The starting design is a 63-residue, three-helix minibinder that sets its second and third helices against a bacterial Rrf2 family transcriptional regulator.

Target: MNLEFNIAVHVLTFLSRHSSERFSSSELASKVCVNPVQLRKVTGKLLENNYITTQKGKYGGYSINGNVLDTPLSEIFKLFTANKSFGRIYTGTTNSECKISNEMRRVMSNYHEKEFEVLESFYQNIFIENILNDILMEGYNEKI

Starting binder: NPLTPEEQAARTARLLKRFEEVVAARPGLSAIEKFNLFADFSDRNGFTKEDRMQVWAAFKAGQ

Co-folded model of the target and the binder:
């Protein structure tokens, strides 16, 4: 499970639904029900990539930057998974005298690249608007 | 009783026209503002899931 990816999608859908409002870091962390430290790590990347904006002061906070409804989830997925280098999660070393240990990083890296491509392809045609629509339809309790 | 496809299509066209009138009264809305206006409009008018899907899709197709 990629928690940061899920937090990012939650933040983008929430801020899109409230596009005329701004939320402090603490308000947003409360709304998405996550640790404020993890929230700020996610919003930092979203700011760097211009999905959201921030303003200082009493009436400041985070808000959506332009229209992100047409953003494919694959774009957000890549942002929060590409920096998790396959080398950091592999066993083995380049200095091993054992062929298995010497080759494990390369071999597993190739499999993880294929896994990443499958997930990226899965998310390529799912957009922030689709997620928001699904939330609004599923959270809509028709009493009829 | 679910609507027939023909009844739903007629309802979709009627609801779409009403929403287009709401949007026309508010020039300069961004795409996200139109989406949020539609969400509020659908809630106020008791849209079914089918209404929401069809009316929004038709509205976007006309943009």
């Amino acid at each position: 499970m990629n928690l940061e990816f899920n937090i990012a999608v939650h933040v983008l859908t929430f801020l899109s639904r409230h596009s005329s409002e701004r939320f402090s870091s603490s308000e947003l962390a409360s709304k998405v029900c996550v640790n404020p430290v993890q929230l700020r790590k996610v919003t930092g990347k979203l700011l760097e990539n211009n999905y959201i904006t921030t303003q200082k002061g009493k009436y400041g906070g985070y808000s959506i930057n332009g229209n992100v409804l047409d953003t494919p989830l694959s774009e957000i997925f890549k942002l929060f998974t590409a920096n998790k280098s396959f080398g950091r999660i592999y066993t083995g070393t380049t200095n091993s005298e054992c062929k298995i240990s010497n080759e494990m990083r390369r071999v597993m890296s190739n499999y993880h690249e294929k896994e990443f491509e499958v997930l990226e392809s899965f998310y390529q045609n799912i957009f922030i608007e689709n997620i928001l629509n699904d939330i609004l339809m599923e959270g809509y309790n028709e009493k009829i | 009783n679910p609507l027939t496809p023909e009844e739903q299509a007629a309802r979709t066209a009627r609801l779409l026209k009403r929403f287009e009138e709401v949007v026309a009264a508010r020039p300069g809305l961004s795409a996200i503002e139109k989406f949020n206006l539609f969400a509020d409009f659908s809630d106020r008018n008791g849209f079914t899931k089918e209404d929401r899907m069809q009316v929004w899709a038709a509205f976007k197709a006309g943009q």

From binder helix 2, Ile32, Asn36 and Asp40 meet the target around Ser16, Arg17 and Ser19, while Phe35 lies between the target's Leu69 and its helix bearing Glu129 to Met137. Binder helix 3 runs along that same helix. All structures here, and every gain, loss or tie, are computed estimates rather than measurements.

## Round 1: position 35

Changing phenylalanine 35 to valine in helix 2 makes predicted binding far weaker. The ring lay against target Leu69, Glu129, Leu132, Asn133 and Leu136. Valine is probably too short to span that patch, and the binder can no longer be placed reliably.

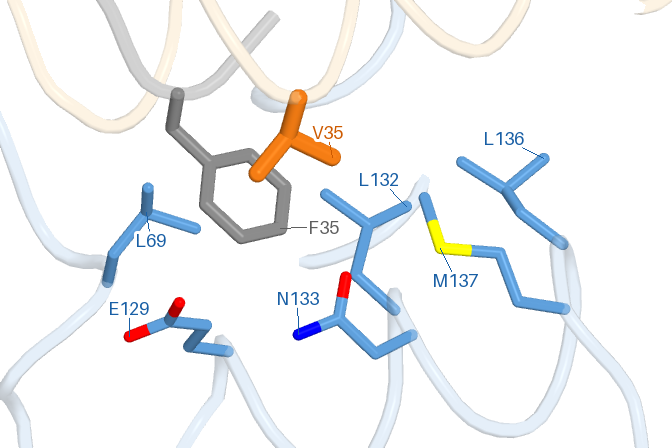
Phenylalanine 35 to valine near target Leu69, Leu132 and Leu136, with the old side chain gray, the new one orange and target residues blue. Throughout, dashed lines are the polar contacts of just the one model drawn; a bond that most other predictions lack is treated as absent in the text.

## Round 2: position 32

With isoleucine 32 changed to glutamine in helix 2, the design ranks lower. Glutamine hydrogen-bonds to the target's Ser16 backbone but gives up contact with Ser19, and binder Asn36 loses its hydrogen bond to target Arg17. The new bond apparently does not repay the disturbance.

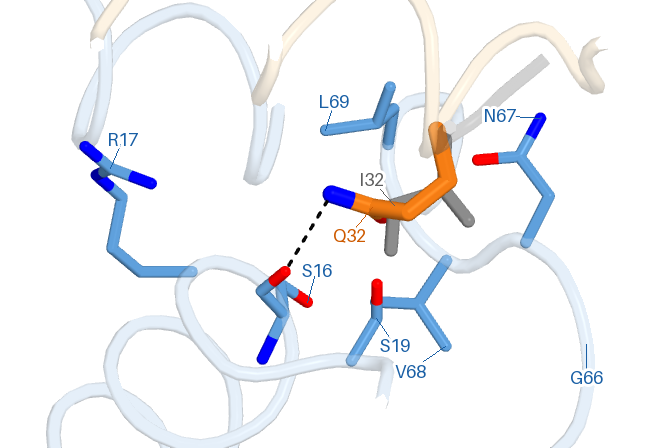
Isoleucine 32 to glutamine beside target Ser16, Ser19 and Leu69.

## Round 3: the loop and helix 3

This round changes phenylalanine 47 to isoleucine and threonine 48 to histidine in the loop before helix 3, plus arginine 52 to methionine and methionine 53 to glutamine within it. Predicted affinity falls. The loop positions still lack lasting contacts and both helix positions still touch target Met137, so the contacts leave the drop unexplained.

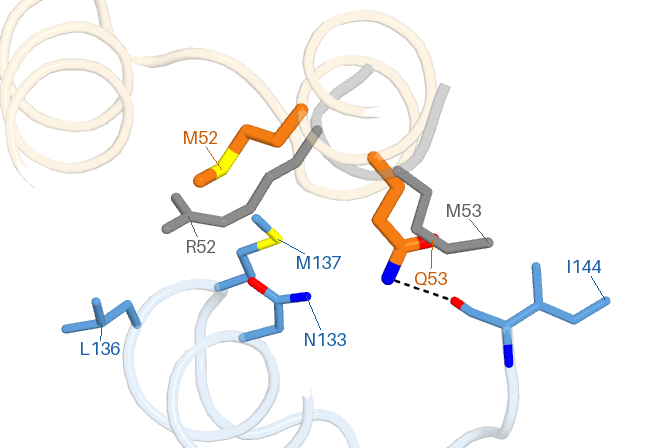
Arginine 52 to methionine and methionine 53 to glutamine near target Met137.

## Round 4: positions 31, 35, 46 and 52

Alanine 31 to lysine, phenylalanine 35 to methionine, glycine 46 to proline and arginine 52 to tyrosine together leave predicted affinity about level, so the start remains the running best. Lys31 forms salt bridges with target Asp70 and Glu129, and Tyr52 hydrogen-bonds to target Asn133. Met35, long and hydrophobic, keeps most of the ring's contacts but misses target Leu136, and Asn36 loses its bond to target Arg17. Gains and losses may cancel.

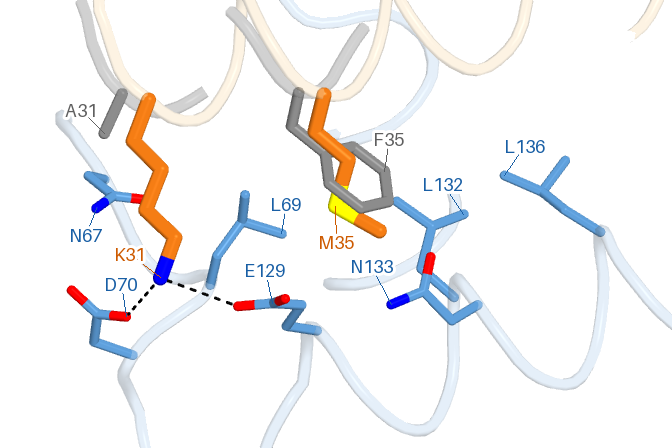
Phenylalanine 35 to methionine and alanine 31 to lysine near target Leu69, Asp70 and Glu129.

## Round 5: all three helices

Combining leucine 15 to isoleucine, isoleucine 32 to glutamine, asparagine 36 to aspartate and methionine 53 to arginine puts the design far behind in the prediction. No dependable binding arrangement emerges. One suspect is Asp36, which cannot donate hydrogen bonds as asparagine did to the target's Ser16 backbone, though Gln32 already carried a cost alone.

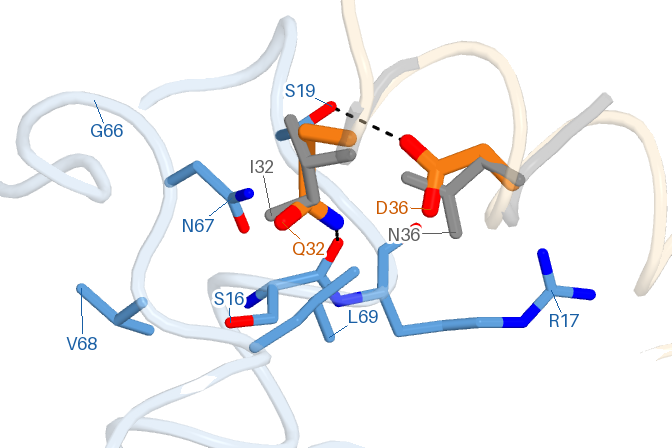
Isoleucine 32 to glutamine and asparagine 36 to aspartate by target Ser16, Arg17 and Ser19.

## Round 6: position 39

Alanine 39 to leucine, in helix 2, ranks about the same and is not kept. Where alanine only grazed the target, leucine rests on its Arg17, Leu132 and Leu136. However, binder Phe35 loses target Asn133 and Leu136, so packing seems merely redistributed.

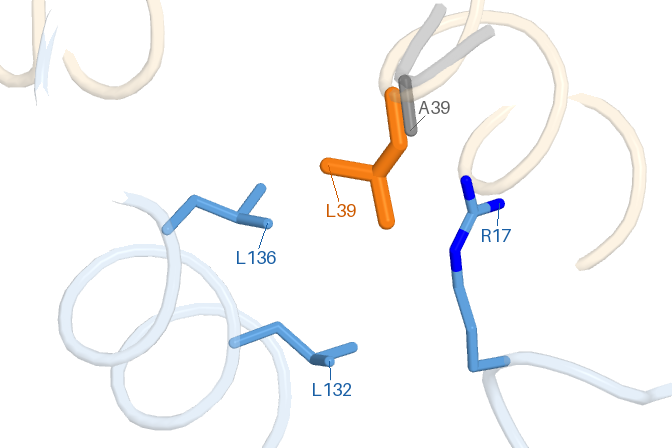
Alanine 39 to leucine with target Arg17, Leu132 and Leu136.

## Round 7: positions 39, 42, 47 and 56

The changes are alanine 39 to tryptophan, serine 42 to alanine, phenylalanine 47 to isoleucine and tryptophan 56 to histidine. Predicted affinity rises, making this the running best. From helix 2, the large Trp39 ring hydrogen-bonds to target Asn133 and covers Leu136 and Met137. In helix 3, His56 trades a bond to target Glu129 for contact with Met137. Positions 42 and 47 make no lasting contact. Trp39 plausibly helps, but nothing isolates it.

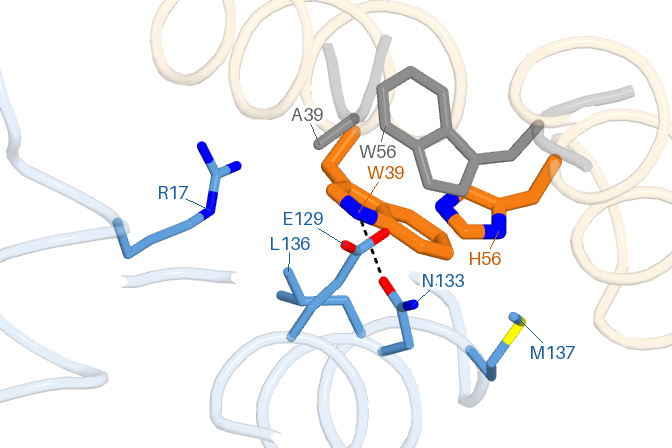
Alanine 39 to tryptophan and tryptophan 56 to histidine near target Glu129, Asn133 and Met137.

## Round 8: positions 32, 36, 39 and 60

After isoleucine 32 to valine, asparagine 36 to tyrosine, tryptophan 39 to lysine and lysine 60 to histidine, predicted binding is far weaker. The binder's placement becomes uncertain. Asn36's hydrogen bonds, Trp39's packing and Lys60's salt bridge to target Glu129 are all at stake, so blame cannot be divided.

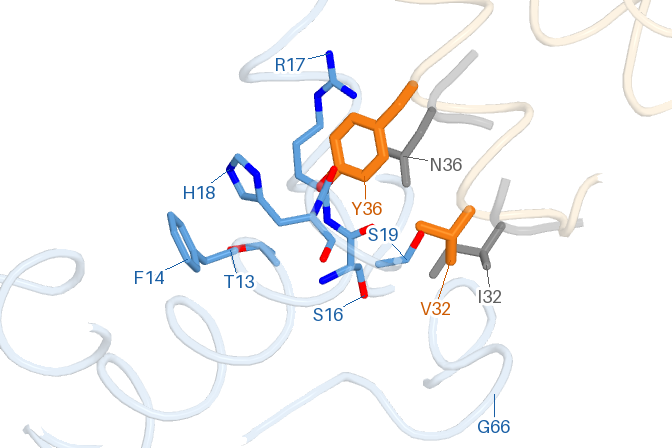
Isoleucine 32 to valine and asparagine 36 to tyrosine, overlaid on the earlier pose near target Ser16, Arg17 and Ser19.

## Round 9: position 36

Asparagine 36 to isoleucine, alone in helix 2, ranks far lower. Asparagine's amide bonded to the target's Ser16 backbone, Arg17 and Ser19. Isoleucine is similar in size but its side chain cannot hydrogen-bond, probably explaining why no convincing complex forms.

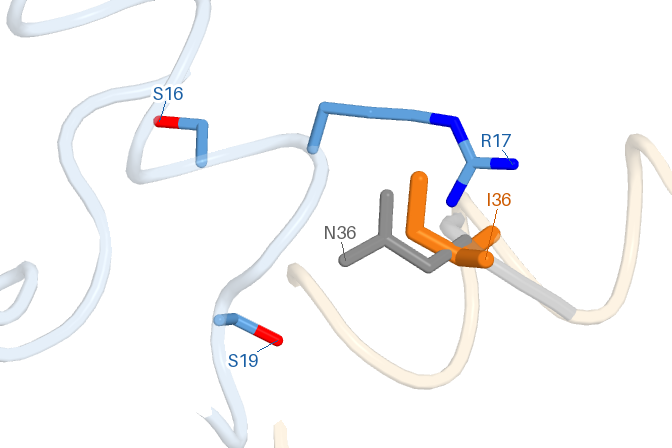
Asparagine 36 to isoleucine with target Ser16, Arg17 and Ser19.

## Round 10: position 47

Returning isoleucine 47 to phenylalanine comes out ahead in the prediction and is carried forward. Neither loop residue holds a steady contact with the target, so the interface does not explain the gain. The ring might support the binder's own fold.

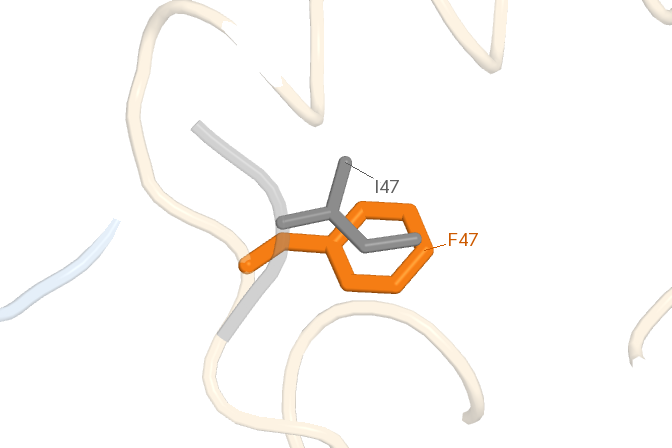
Isoleucine 47 to phenylalanine, with no target residue close enough to draw.

## Round 11: position 52

Changing arginine 52 to tyrosine in helix 3 lowers predicted affinity. Arginine bonded to the target's Leu136 backbone and touched Met137 and Gly139. Tyrosine keeps Met137 and bonds to target Asn133 instead. Salt bridges from binder Asp43 to target Arg17 and binder Lys49 to target Glu138 also vanish, which may outweigh the new contacts.

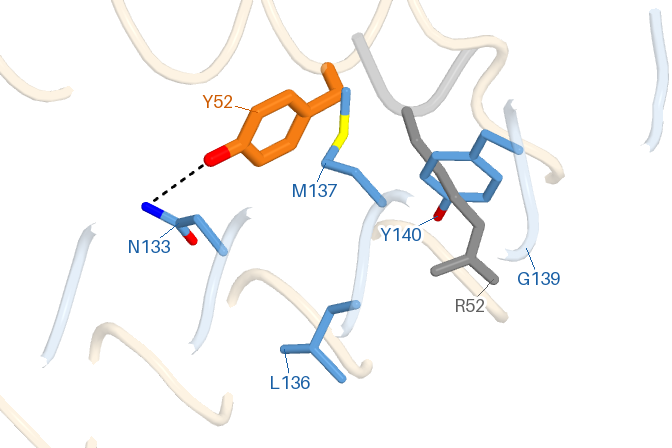
Arginine 52 to tyrosine among target Asn133, Leu136, Met137 and Gly139.

## Round 12: positions 20, 39 and 53

With one change per helix, glutamate 20 to arginine, tryptophan 39 to leucine and methionine 53 to alanine, predicted affinity falls sharply. Leu39 lacks tryptophan's bond to target Asn133 and, as in round 6, binder Phe35 loses target Asn133 and Leu136. Positions 20 and 53 had little or no contact, which points toward position 39 without proving it.

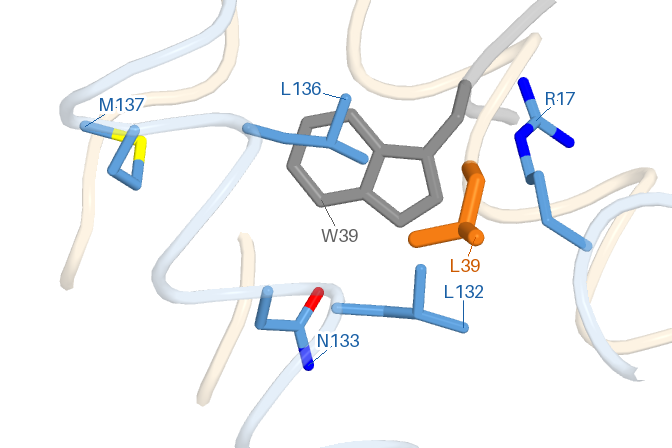
Tryptophan 39 to leucine near target Arg17, Leu132, Asn133 and Leu136.

## Round 13: positions 39, 52 and 56

Tryptophan 39 to alanine, arginine 52 to tyrosine and histidine 56 to tryptophan give stronger predicted binding and a new running best. Tyr52 hydrogen-bonds to target Asn133 and lies against Met137 and Tyr140. Trp56 regains its bond to target Glu129, and binder Phe47 now reaches target Tyr140.

The same tyrosine lost in round 11, when Trp39 also reached this part of the target. Perhaps the two rings compete and alanine makes room, although restoring Trp56 could matter too.

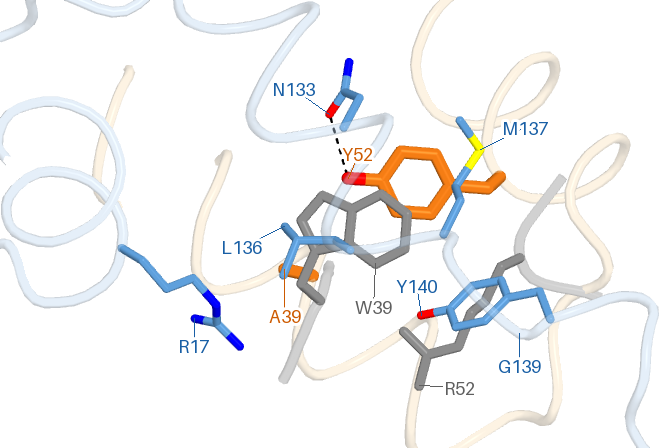
Arginine 52 to tyrosine and tryptophan 39 to alanine by target Asn133, Met137 and Tyr140.

## Round 14: position 36

Asparagine 36 to valine leaves the design far behind in the prediction. No trustworthy placement is found. As with isoleucine, a branched hydrocarbon on helix 2 presumably cannot satisfy the polar groups of target Ser16, Arg17 and Ser19.

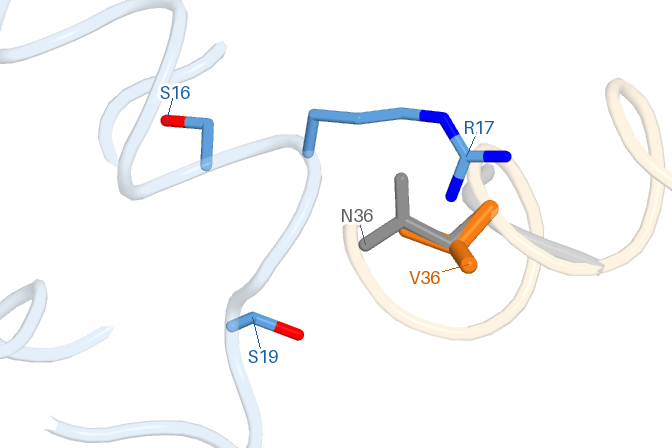
Asparagine 36 to valine beside target Ser16, Arg17 and Ser19.

## Round 15: position 40

On changing aspartate 40 to leucine in helix 2, predicted affinity is much lower. The salt bridge to target Arg17 disappears, and leucine finds no steady partner. This single change suggests that the charge pair matters considerably.

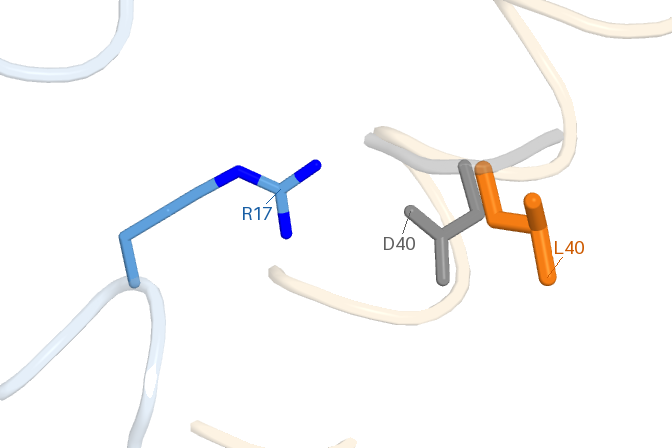
Aspartate 40 to leucine with target Arg17.

## Round 16: positions 32, 36, 49 and 53

Next come isoleucine 32 to leucine, asparagine 36 to leucine, lysine 49 to leucine and methionine 53 to valine. The design ranks far lower, with no well-defined complex. In helix 3, Lys49 had touched target Met137 and Asn141, and Met53 had touched Met137. Given rounds 9 and 14, though, losing Asn36 could suffice.

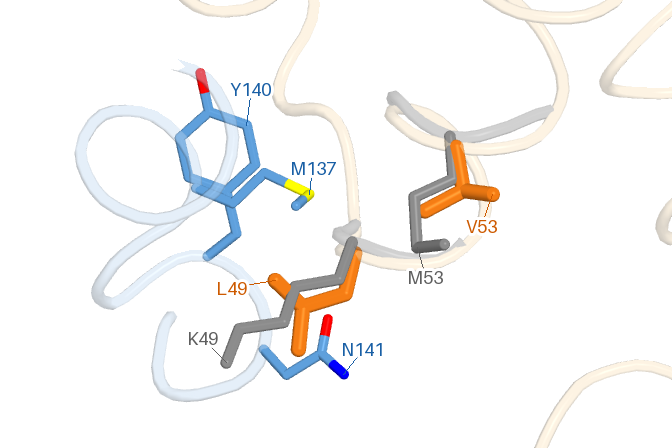
Lysine 49 to leucine and methionine 53 to valine, overlaid on the earlier pose near target Met137, Tyr140 and Asn141.

## Round 17: positions 42, 53 and 56

Alanine 42 to serine, methionine 53 to glutamate and tryptophan 56 to tyrosine weaken predicted binding. The contacts do not show why: Ser42 gains a hydrogen bond to target Tyr140, Tyr56 keeps one to target Glu129, and Glu53 still touches target Met137. Placing a charge against that hydrophobic methionine is one possible cost.

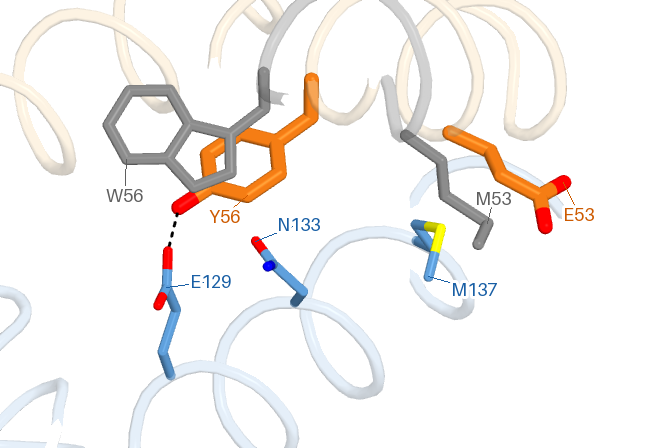
Tryptophan 56 to tyrosine and methionine 53 to glutamate near target Glu129, Asn133 and Met137.

## Round 18: positions 43, 49 and 53

With aspartate 43 to phenylalanine in helix 2, and lysine 49 to asparagine and methionine 53 to tyrosine in helix 3, predicted affinity falls steeply. Each new residue touches the target: Phe43 at Tyr140 and Lys143, Asn49 at Met137 and Asn141, and Tyr53 at Asn133 and Met137. Yet binder Phe47 loses target Tyr140 and binder Ile32 loses target Asn67, so the added rings may displace better packing.

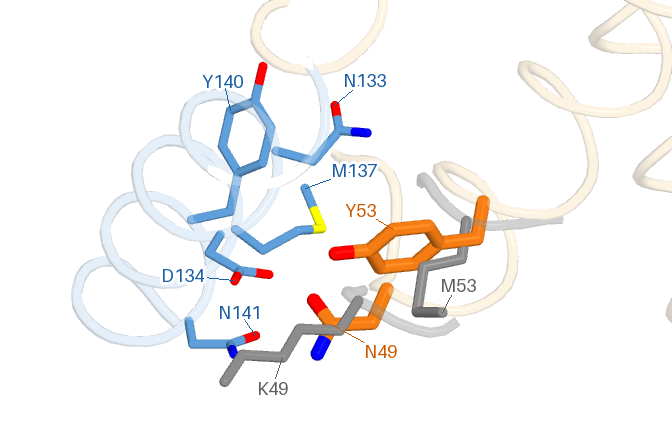
Lysine 49 to asparagine and methionine 53 to tyrosine near target Asn133, Met137 and Asn141.

## The best design and what the target wants

The overall best comes from round 13: NPLTPEEQAARTARLLKRFEEVVAARPGLSAIEKFNLFADFADRNGFTKEDYMQVWAAFKAGQ

It ranks far higher than the start and has a confidently predicted interface, yet differs only by serine 42 to alanine and arginine 52 to tyrosine. Neither change was tried alone on the start.

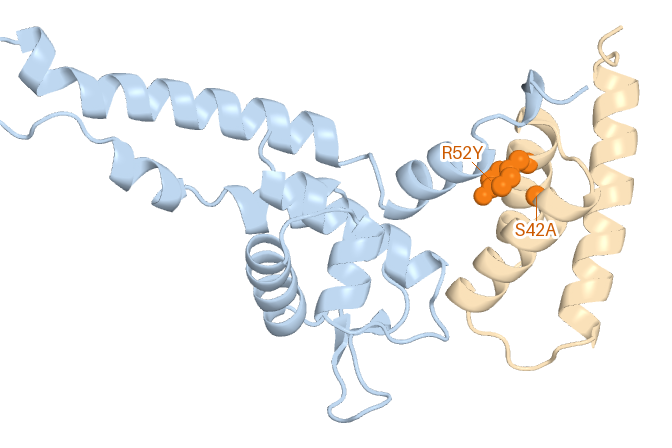
The final complex, with the target pale blue, the binder pale orange and side chains that differ from the start as orange spheres.

On binder helix 2, the predictions favor polar partners for the target's Ser16, Arg17 and Ser19: asparagine at 36 for hydrogen bonding and aspartate at 40 for the salt bridge. Beside them, they favor hydrophobic isoleucine at 32 and a large hydrophobic residue such as phenylalanine at 35, covering target Leu69, Leu132 and Leu136.

Along the target's Glu129 to Asn141 stretch, the preferred binder combination is Tyr52 with a small Ala39, Trp56 and Lys60 facing target Glu129, Lys49 and Met53 against target Met137, and Phe47 by target Tyr140. The predictions argue against hydrophobic replacements at 36 or 40, a short side chain at 35, glutamine at 32, and bulky rings at both 39 and 52.